Nanobody designs against a bacterial DUF4258 domain-containing protein

Target, a bacterial DUF4258 domain-containing protein: MTRIIYTVHAKERMAVRGITDQMVHEALEVPDERGIGYGSRTLAYRRFAQGRIKVVYVEEKEQIVVITVMWED

Starting nanobody (both chains numbered sequentially): EVQLQASGGGLVQPGGSLRLSCAASGITSSIKDMSWYRQAPGKQREVVATISDSGRTNYQDSVEGRFTISRDMAKNTVYLQMNSLKPEDTAVYFCNAFLRSSGLSQYWGQGTQVTVSS

Predicted starting complex, target first:
Amino acid sequence: MTRIIYTVHAKERMAVRGITDQMVHEALEVPDERGIGYGSRTLAYRRFAQGRIKVVYVEEKEQIVVITVMWED
Amino acid sequence: EVQLQASGGGLVQPGGSLRLSCAASGITSSIKDMSWYRQAPGKQREVVATISDSGRTNYQDSVEGRFTISRDMAKNTVYLQMNSLKPEDTAVYFCNAFLRSSGLSQYWGQGTQVTVSS
């Protein structure tokens, strides 16, 4: 199974913004859309009742590293 | 089981072209999107291009205008047409498929080497 690793920055943003680990896991597992962001990072978007989140992450061979997470309205 | 088979890599001169293909087999649910990543020695794997099941494409800035991603929905195959190749495009290219299912459902193919050198 792919392991999900969070940067310190990502965890700080999640805490401040009220975005849970489960929301991030759902966006990574069942994204509404994927895109390409700054620095060639992968974007995963998912709509929740509270709004749409964007997860910025990097793919590695055996893990996903979440760089940051934000609400996108 | 789901398998992705990538092919089409090779050695080309700067300015040359290559066309990569990746066929998915063993599909048990619909493919939501397919993508190409690349990894140069000692560097992180980076996303190059994505294509959704509606045909929407996204490209890394460094390849936009030179590379074209496309897919054949009936064959579950994704292609990457690479034009105007540069030495910095040298890498192992990996295809990726994301399936509609419960849980994390992405799959990787084995890489195909692209080398751009005079």
């Amino acid at each position: 199974m792919t392991r999900i690793i969070y940067t310190v920055h990502a965890k700080e943003r999640m805490a401040v913004r009220g975005i849970t680990d489960q929301m991030v896991h759902e966006a990574l597992e069942v994204p509404d859309e994927r895109g390409i962001g700054y620095g060639s990072r992968t974007l995963a978007y998912r709509r929740f009742a509270q709004g749409r989140i964007k997860v910025v992450y990097v793919e590695e061979k055996e893990q996903i590293v979440v760089i940051t997470v934000m609400w996108e309205d | 089981e789901v398998q992705l088979q990538a092919s089409g890599g090779g050695l080309v001169q700067p300015g040359g072209s290559l066309r990569l293909s990746c066929a998915a087999s063993g599909i048990t649910s619909s493919i939501k999107d397919m993508s190409w990543y690349r990894q140069a020695p000692g560097k992180q794997r980076e996303v190059v291009a994505t294509i959704s099941d509606s045909g929407r494409t996204n490209y890394q800035d460094s390849v936009e205008g030179r590379f074209t991603i496309s897919r054949d929905m009936a064959k579950n195959t994704v292609y990457l047409q690479m034009n105007s190749l540069k030495p910095e495009d040298t890498a192992v290219y990996f295809c990726n498929a994301f399936l509609r299912s419960s849980g994390l459902s992405q799959y990787w193919g084995q890489g195909t080497q692209v080398t751009v050198s005079s």

All structures and binding effects here were computed, not measured, and may be mistaken.

The first design changed G to A at position 103, in the binder's CDR3. The starting nanobody, which served as the template, had no reliable placement on the target, so G103 had no assignable contacts. The mutation was predicted to be harmless, though no help either. The added methyl group left the placement unresolved, and the template was kept.

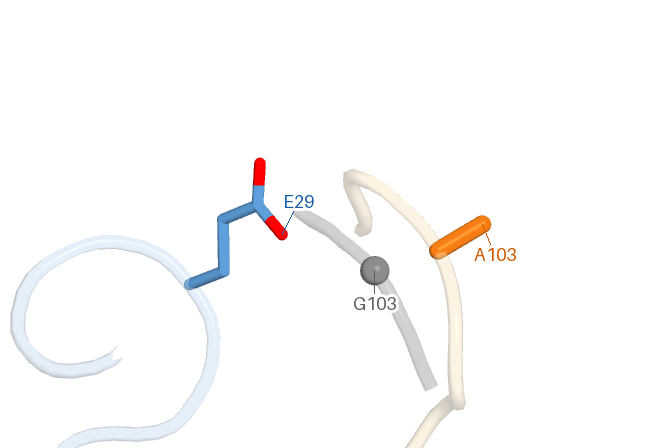
G to A at binder position 103 near target E29, with the old side chain gray, the new one orange and target residues blue. Each close-up shows one of several predicted models, with close polar atoms joined by dashes; some don't hold up in repeat predictions, and the text doesn't count them.

Two mutations came next, N to L at position 58 in CDR2 and G to D at position 103, neither with known contacts. Together they were predicted to be harmful and were dropped. The binder still had no dependable pose, so contacts could not explain the decline.

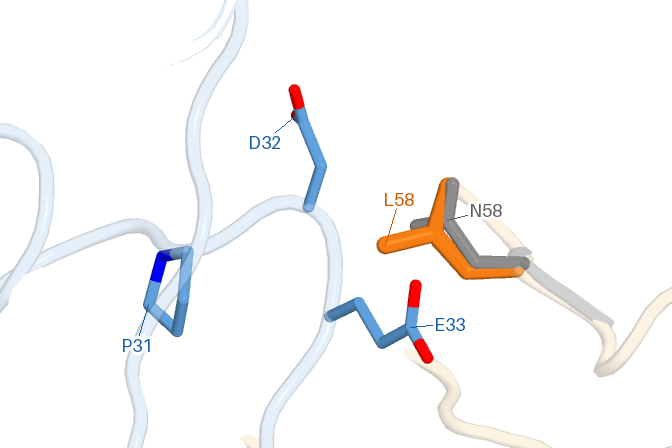
N to L at position 58 near target P31, D32 and E33, with the old binder laid onto the new pose.

Still on the starting sequence, K to L at position 32 in CDR1 was combined with F to M at position 98 in CDR3. Neither old residue had a defined partner. This pair was predicted to be very helpful and became the template. A credible pose emerged, with binder L32 against target P31 and D32, and binder M98 against target P31 and R34. The two nonpolar side chains probably suited the proline ring and the aliphatic part of the arginine, although their separate contributions were unknown.

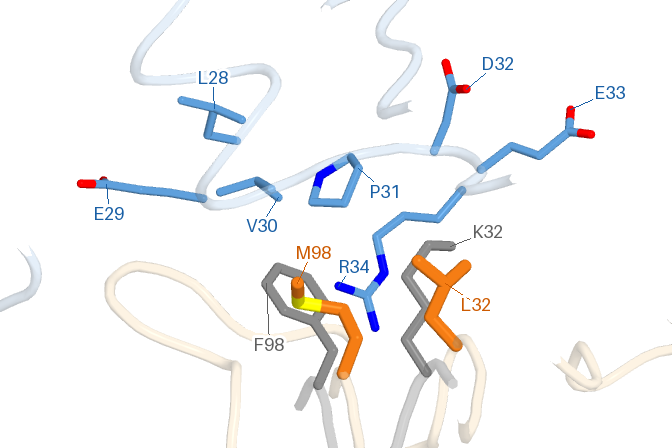
K to L at position 32 and F to M at position 98, beside target L28 through R34.

In this template, binder D33 of CDR1 lay against target R34 and formed a salt bridge with it, while binder G103 made no lasting contact. D to N at position 33 and G to M at position 103 were introduced together. The combination was predicted to be very harmful, and the pose became uncertain. Asparagine keeps roughly the shape of aspartate without its charge, so a weakened attraction to R34 was a plausible cause, but the methionine could also have contributed.

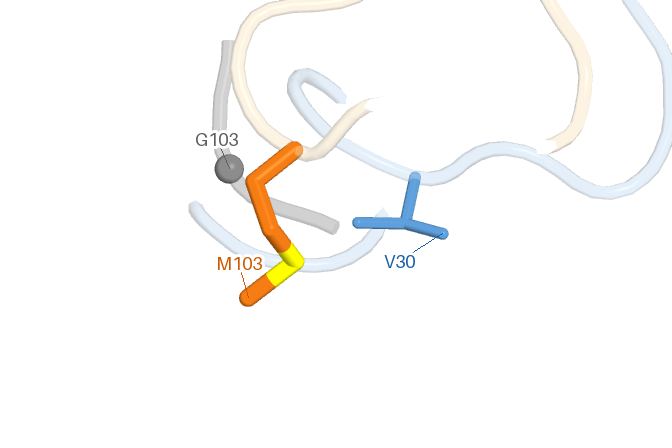
G to M at position 103 near target V30, with the variant laid onto the earlier design's pose.

D to E at position 33 was then made alone, replacing the partner of target R34 with a longer acid. Even this conservative mutation was predicted to be very harmful, leaving no trustworthy pose. Negative charge was evidently not enough. The site probably needed the carboxylate at the short reach of aspartate.

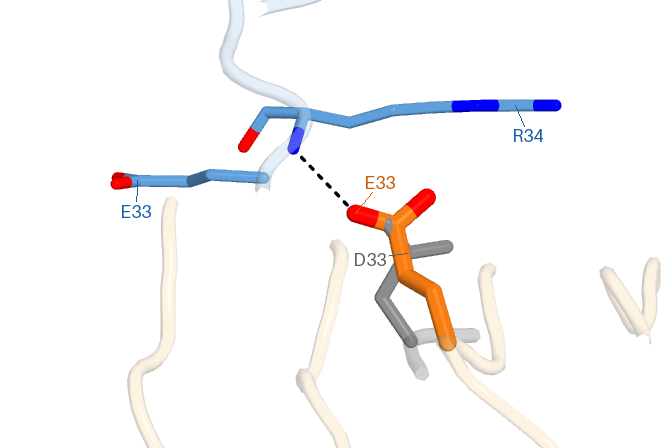
D to E at position 33, with target E33 and R34.

Binder S102 in CDR3 had no consistent contact with the target. Changing S to R at position 102 was predicted to be helpful, and this design became the template. The arginine rested against target V30, although it also came near the like charge of target R46. Its length probably let it reach surface that serine could not, and a positive charge may have suited this generally acidic stretch of the target.

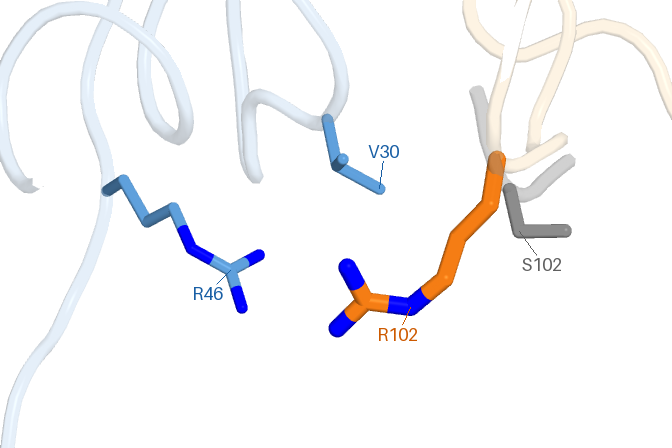
S to R at position 102, with target V30 and R46.

The next design paired R to L at position 56 in CDR2 with M to Q at position 98. Binder R56 had lain against target E33 in a salt bridge, and binder M98 had covered target P31 and R34. These mutations were predicted to be severely harmful, with no reliable pose remaining. Leucine could not pair with the glutamate, and glutamine put a polar amide at a largely nonpolar contact. Either might have accounted for the loss.

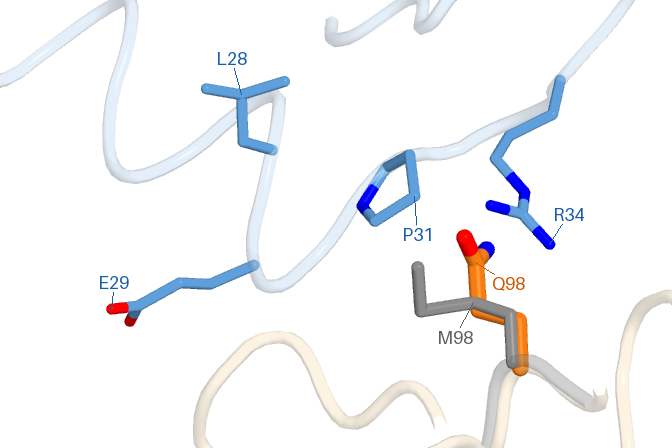
M to Q at position 98 near target L28, E29, P31 and R34, with the variant laid onto the earlier design's pose.

D to Y at position 33 was tried with N to Q at position 58. The old binder residues had made the salt bridge to target R34 and touched target I36, respectively. The pair was predicted to be very harmful. In a shifted pose, binder Y33 lay against target R34 and hydrogen bonded to target Y57 and E59, while binder Q58 contacted target R34 through I36 and bonded to the R34 backbone. However, the salt bridge was gone, binder L32 left target P31 and D32, and binder Y37 traded its bond to target T42 for one to E59. The new contacts apparently did not make up for those displaced.

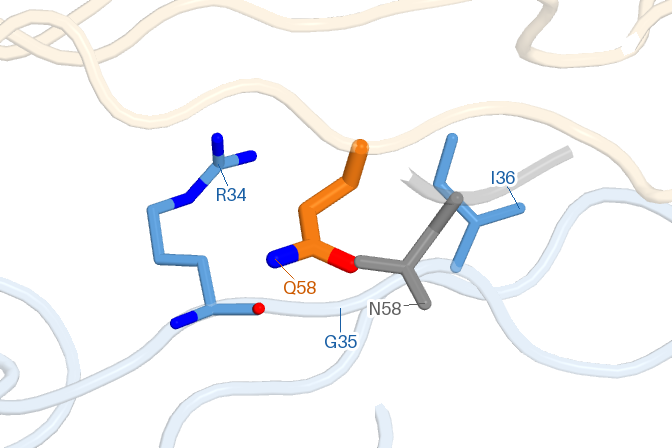
N to Q at position 58, with target R34, G35 and I36.

Binder S105 in CDR3 hydrogen bonded to the backbone of target E29. On its own, S to P at position 105 was predicted to be very harmful. The proline made no stable contact. Binder L104 settled against target L28 and E29, but binder Q44 lost contact with target V58. Proline has no hydrogen bond donor and restricts the backbone, so it probably both removed an anchor and reshaped the loop.

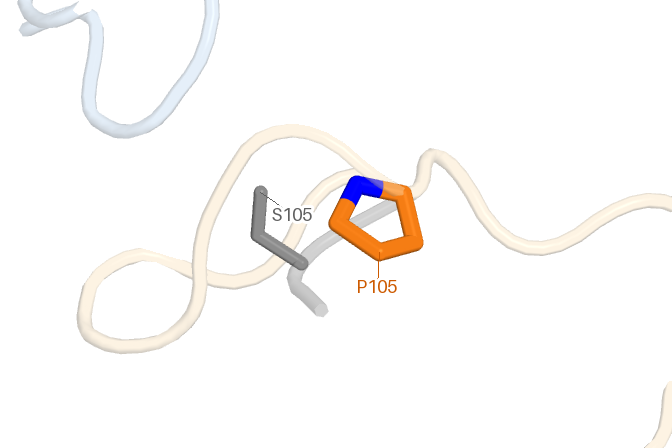
S to P at position 105, with the old binder laid onto the new pose and no target residue close enough to draw.

D to E at position 33 returned, now with R to K at position 56. The old residues had formed salt bridges to target R34 and E33, respectively. Although both charges were preserved, the design was predicted to be very harmful and had no convincing pose. The glutamate had already done similar damage alone, so little could be concluded about the lysine.

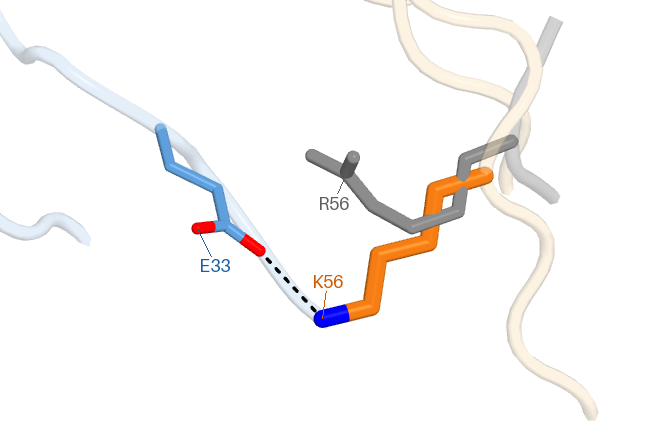
R to K at position 56, with target E33.

Another design combined D to W at position 33 with S to T at position 105, replacing the binder's partners for target R34 and the E29 backbone. This too was predicted to be strongly harmful. The pose moved, with binder W33 against target P31 and R34 and bonded to target E59, and binder T105 only grazing target M1 and T2. As in the tyrosine design, binder L32 lost its contacts and binder Y37 switched from target T42 to E59. The repetition suggested that a large ring at position 33 displaced the binder, although neither ring was tested alone.

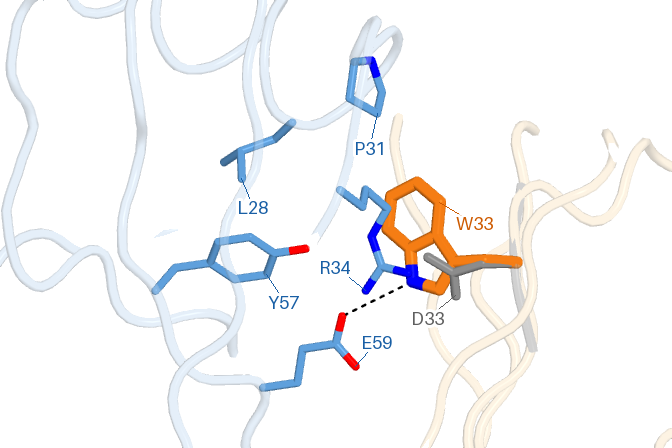
D to W at position 33 near target L28, P31, R34, Y57 and E59, with the old binder laid onto the new pose.

Binder T50 in CDR2 touched target I36, and binder S101 in CDR3 only brushed target E29 and V30. T to L at position 50 together with S to R at position 101 was predicted to be helpful, and both were carried into the template. Binder L50 contacted target R34 as well as I36, while binder R101 remained peripheral. Better nonpolar packing by the leucine was one likely reason, but the arginine's charge near target E29 could also have helped.

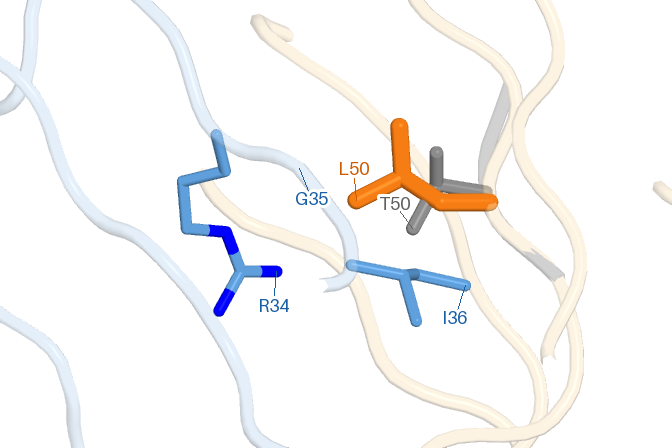
T to L at position 50, with target R34, G35 and I36.

L to E at position 50 was then coupled with R to A at position 100 in CDR3. The leucine had sat on target R34 and I36, and the arginine had been in marginal contact with target D32. The two were predicted to be very harmful, and the placement became unreliable. A carboxylate was probably a poor neighbor for I36, even with R34 nearby, though removing a positive charge near D32 may also have mattered.

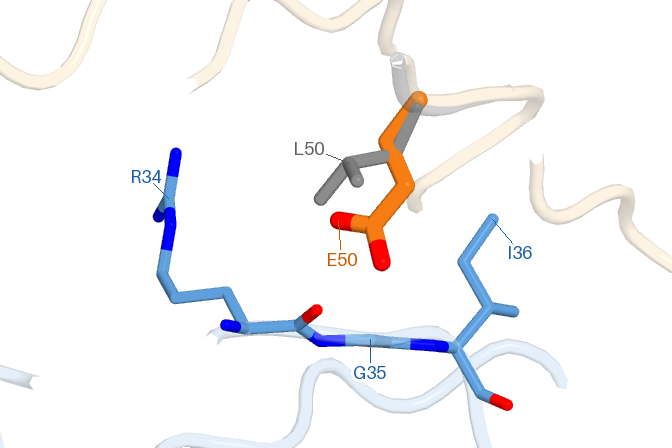
L to E at position 50 near target R34, G35 and I36, with the variant laid onto the earlier design's pose.

Binder Y59 in CDR2 scarcely reached target I36, and binder N96 in CDR3 hydrogen bonded to target R34. Making Y to K at position 59 and N to D at position 96 was predicted to be very harmful. Binder K59 stayed marginal. Binder D96 gained a salt bridge to R34 but sat near the negative charge of target E59. Binder L104 picked up contacts, while binder R56 lost its packing against target E33 and binder R102 lost a salt bridge it had made to target E26. A neutral amide may have fitted better between the target's opposite charges, but the lysine's part was not separated.

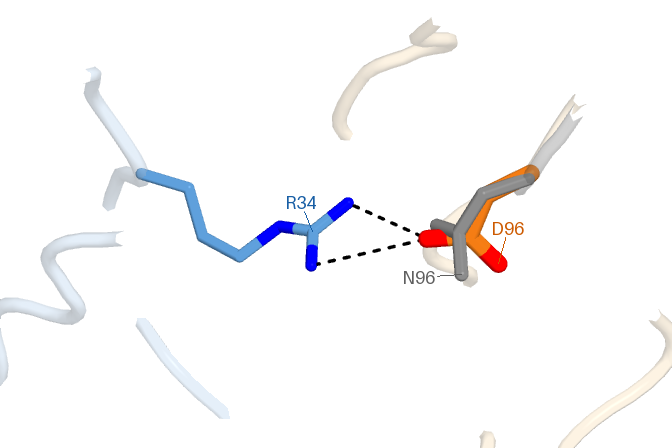
N to D at position 96, with target R34.

The following design carried L to I at position 50 and N to D at position 58. Both old residues touched target I36, and the leucine also touched target R34. The pair was predicted to be harmless, with no clear gain, so the template stood. Binder I50 spanned target R34, G35 and I36, and binder D58 kept its I36 contact and added a hydrogen bond to that residue's backbone. Both replacements were close in size to the originals, which probably preserved the fit.

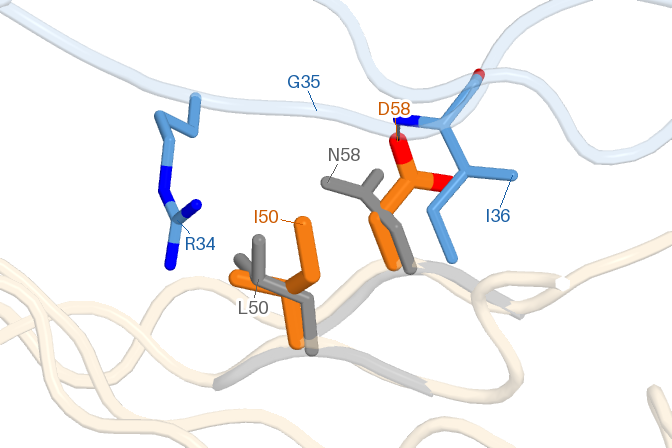
L to I at position 50 and N to D at position 58, with target R34, G35 and I36.

S to D at position 35 in CDR1 was made alongside N to Y at position 58. The serine had lightly touched target R34, and the asparagine had rested on target I36. A very harmful effect was predicted, and no dependable pose remained. The aspartate may have crowded the binder's existing partners for R34, or the tyrosine may have been too bulky beside I36.

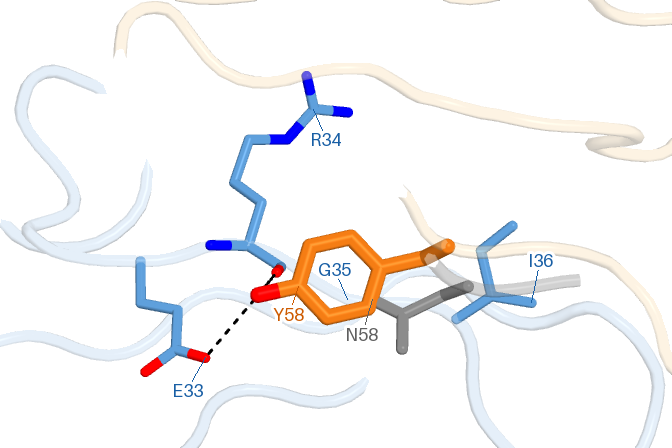
N to Y at position 58, with target E33 through I36.

Binder L32 lay on target P31 and D32, and binder Y59 at the edge of target I36. L to R at position 32 with Y to F at position 59 was predicted to be harmful. Binder R32 kept both contacts and added hydrogen bonds to their backbones, while binder F59 remained marginal. The contacts did not explain the decline, although the starting lysine had also belonged to poorer designs, hinting that a long, charged residue suited position 32 less well.

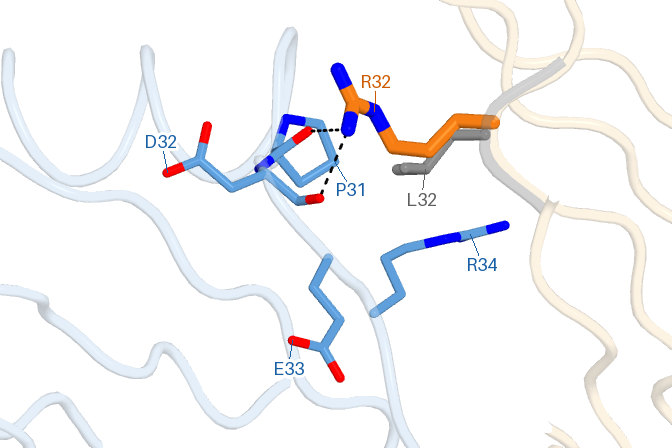
L to R at position 32, with target P31 through R34.

L to F at position 32 was paired with N to R at position 58, replacing the binder residues on target P31 and D32 and on target I36. The combination was predicted to be very harmful. Binder F32 extended to target E33, and binder R58 formed a salt bridge with it while still touching I36. Meanwhile, binder D33 and R56 lost their packing against target R34 and E33, and binder R102 lost its bridge to target E26. The larger side chains may have competed with established contacts.

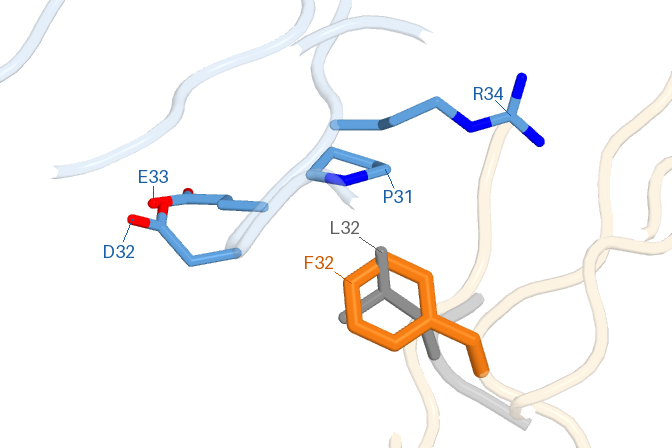
L to F at position 32, with target P31 through R34.

The best design was therefore the template with five mutations: K to L at position 32, T to L at position 50, F to M at position 98, S to R at position 101 and S to R at position 102. It had a confidently modelled interface and was predicted to bind far better than the start.

Final nanobody: EVQLQASGGGLVQPGGSLRLSCAASGITSSILDMSWYRQAPGKQREVVALISDSGRTNYQDSVEGRFTISRDMAKNTVYLQMNSLKPEDTAVYFCNAMLRRRGLSQYWGQGTQVTVSS

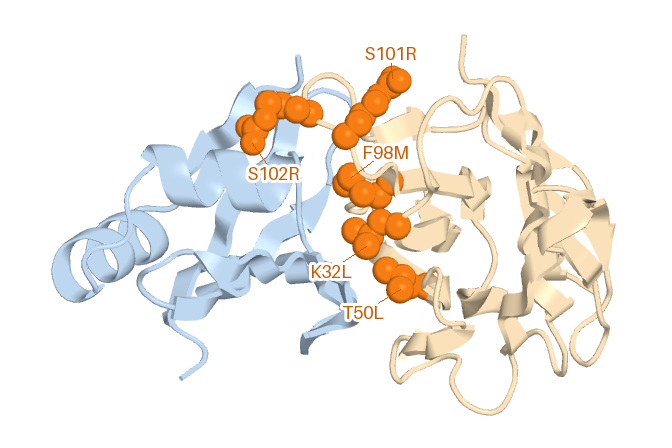
The whole final complex, with the target pale blue, the binder pale orange and side chains that differ from the start as orange spheres.

Overall, the predictions favored a binder fitted closely to the target stretch from E29 to I36. Target R34 was central, met by the short acid of binder D33 and by hydrogen bonds from the neutral amides of binder N96 and Q106. Medium-sized nonpolar side chains suited the surrounding surface, with binder L32 and M98 on target P31, and leucine or isoleucine at position 50 on target I36. Binder R56 and R102 paired with target E33 and E26, and binder S105 held the backbone of target E29. The binder's framework, including Y37, Q44 through V47, Q60 and W108, added contacts around target S40, T42, V58 and E59, but was never varied.

The predictions disfavored lengthening D33 and putting proline at position 105. With less certainty, because the mutations came in pairs, they also disfavored other replacements of D33 or R56, acids at positions 35, 50 and 96, glutamine at 98, arginine or phenylalanine at 32, and anything larger than asparagine or aspartate at 58. Extra hydrogen bonds and salt bridges brought no predicted benefit when existing contacts were lost along the way.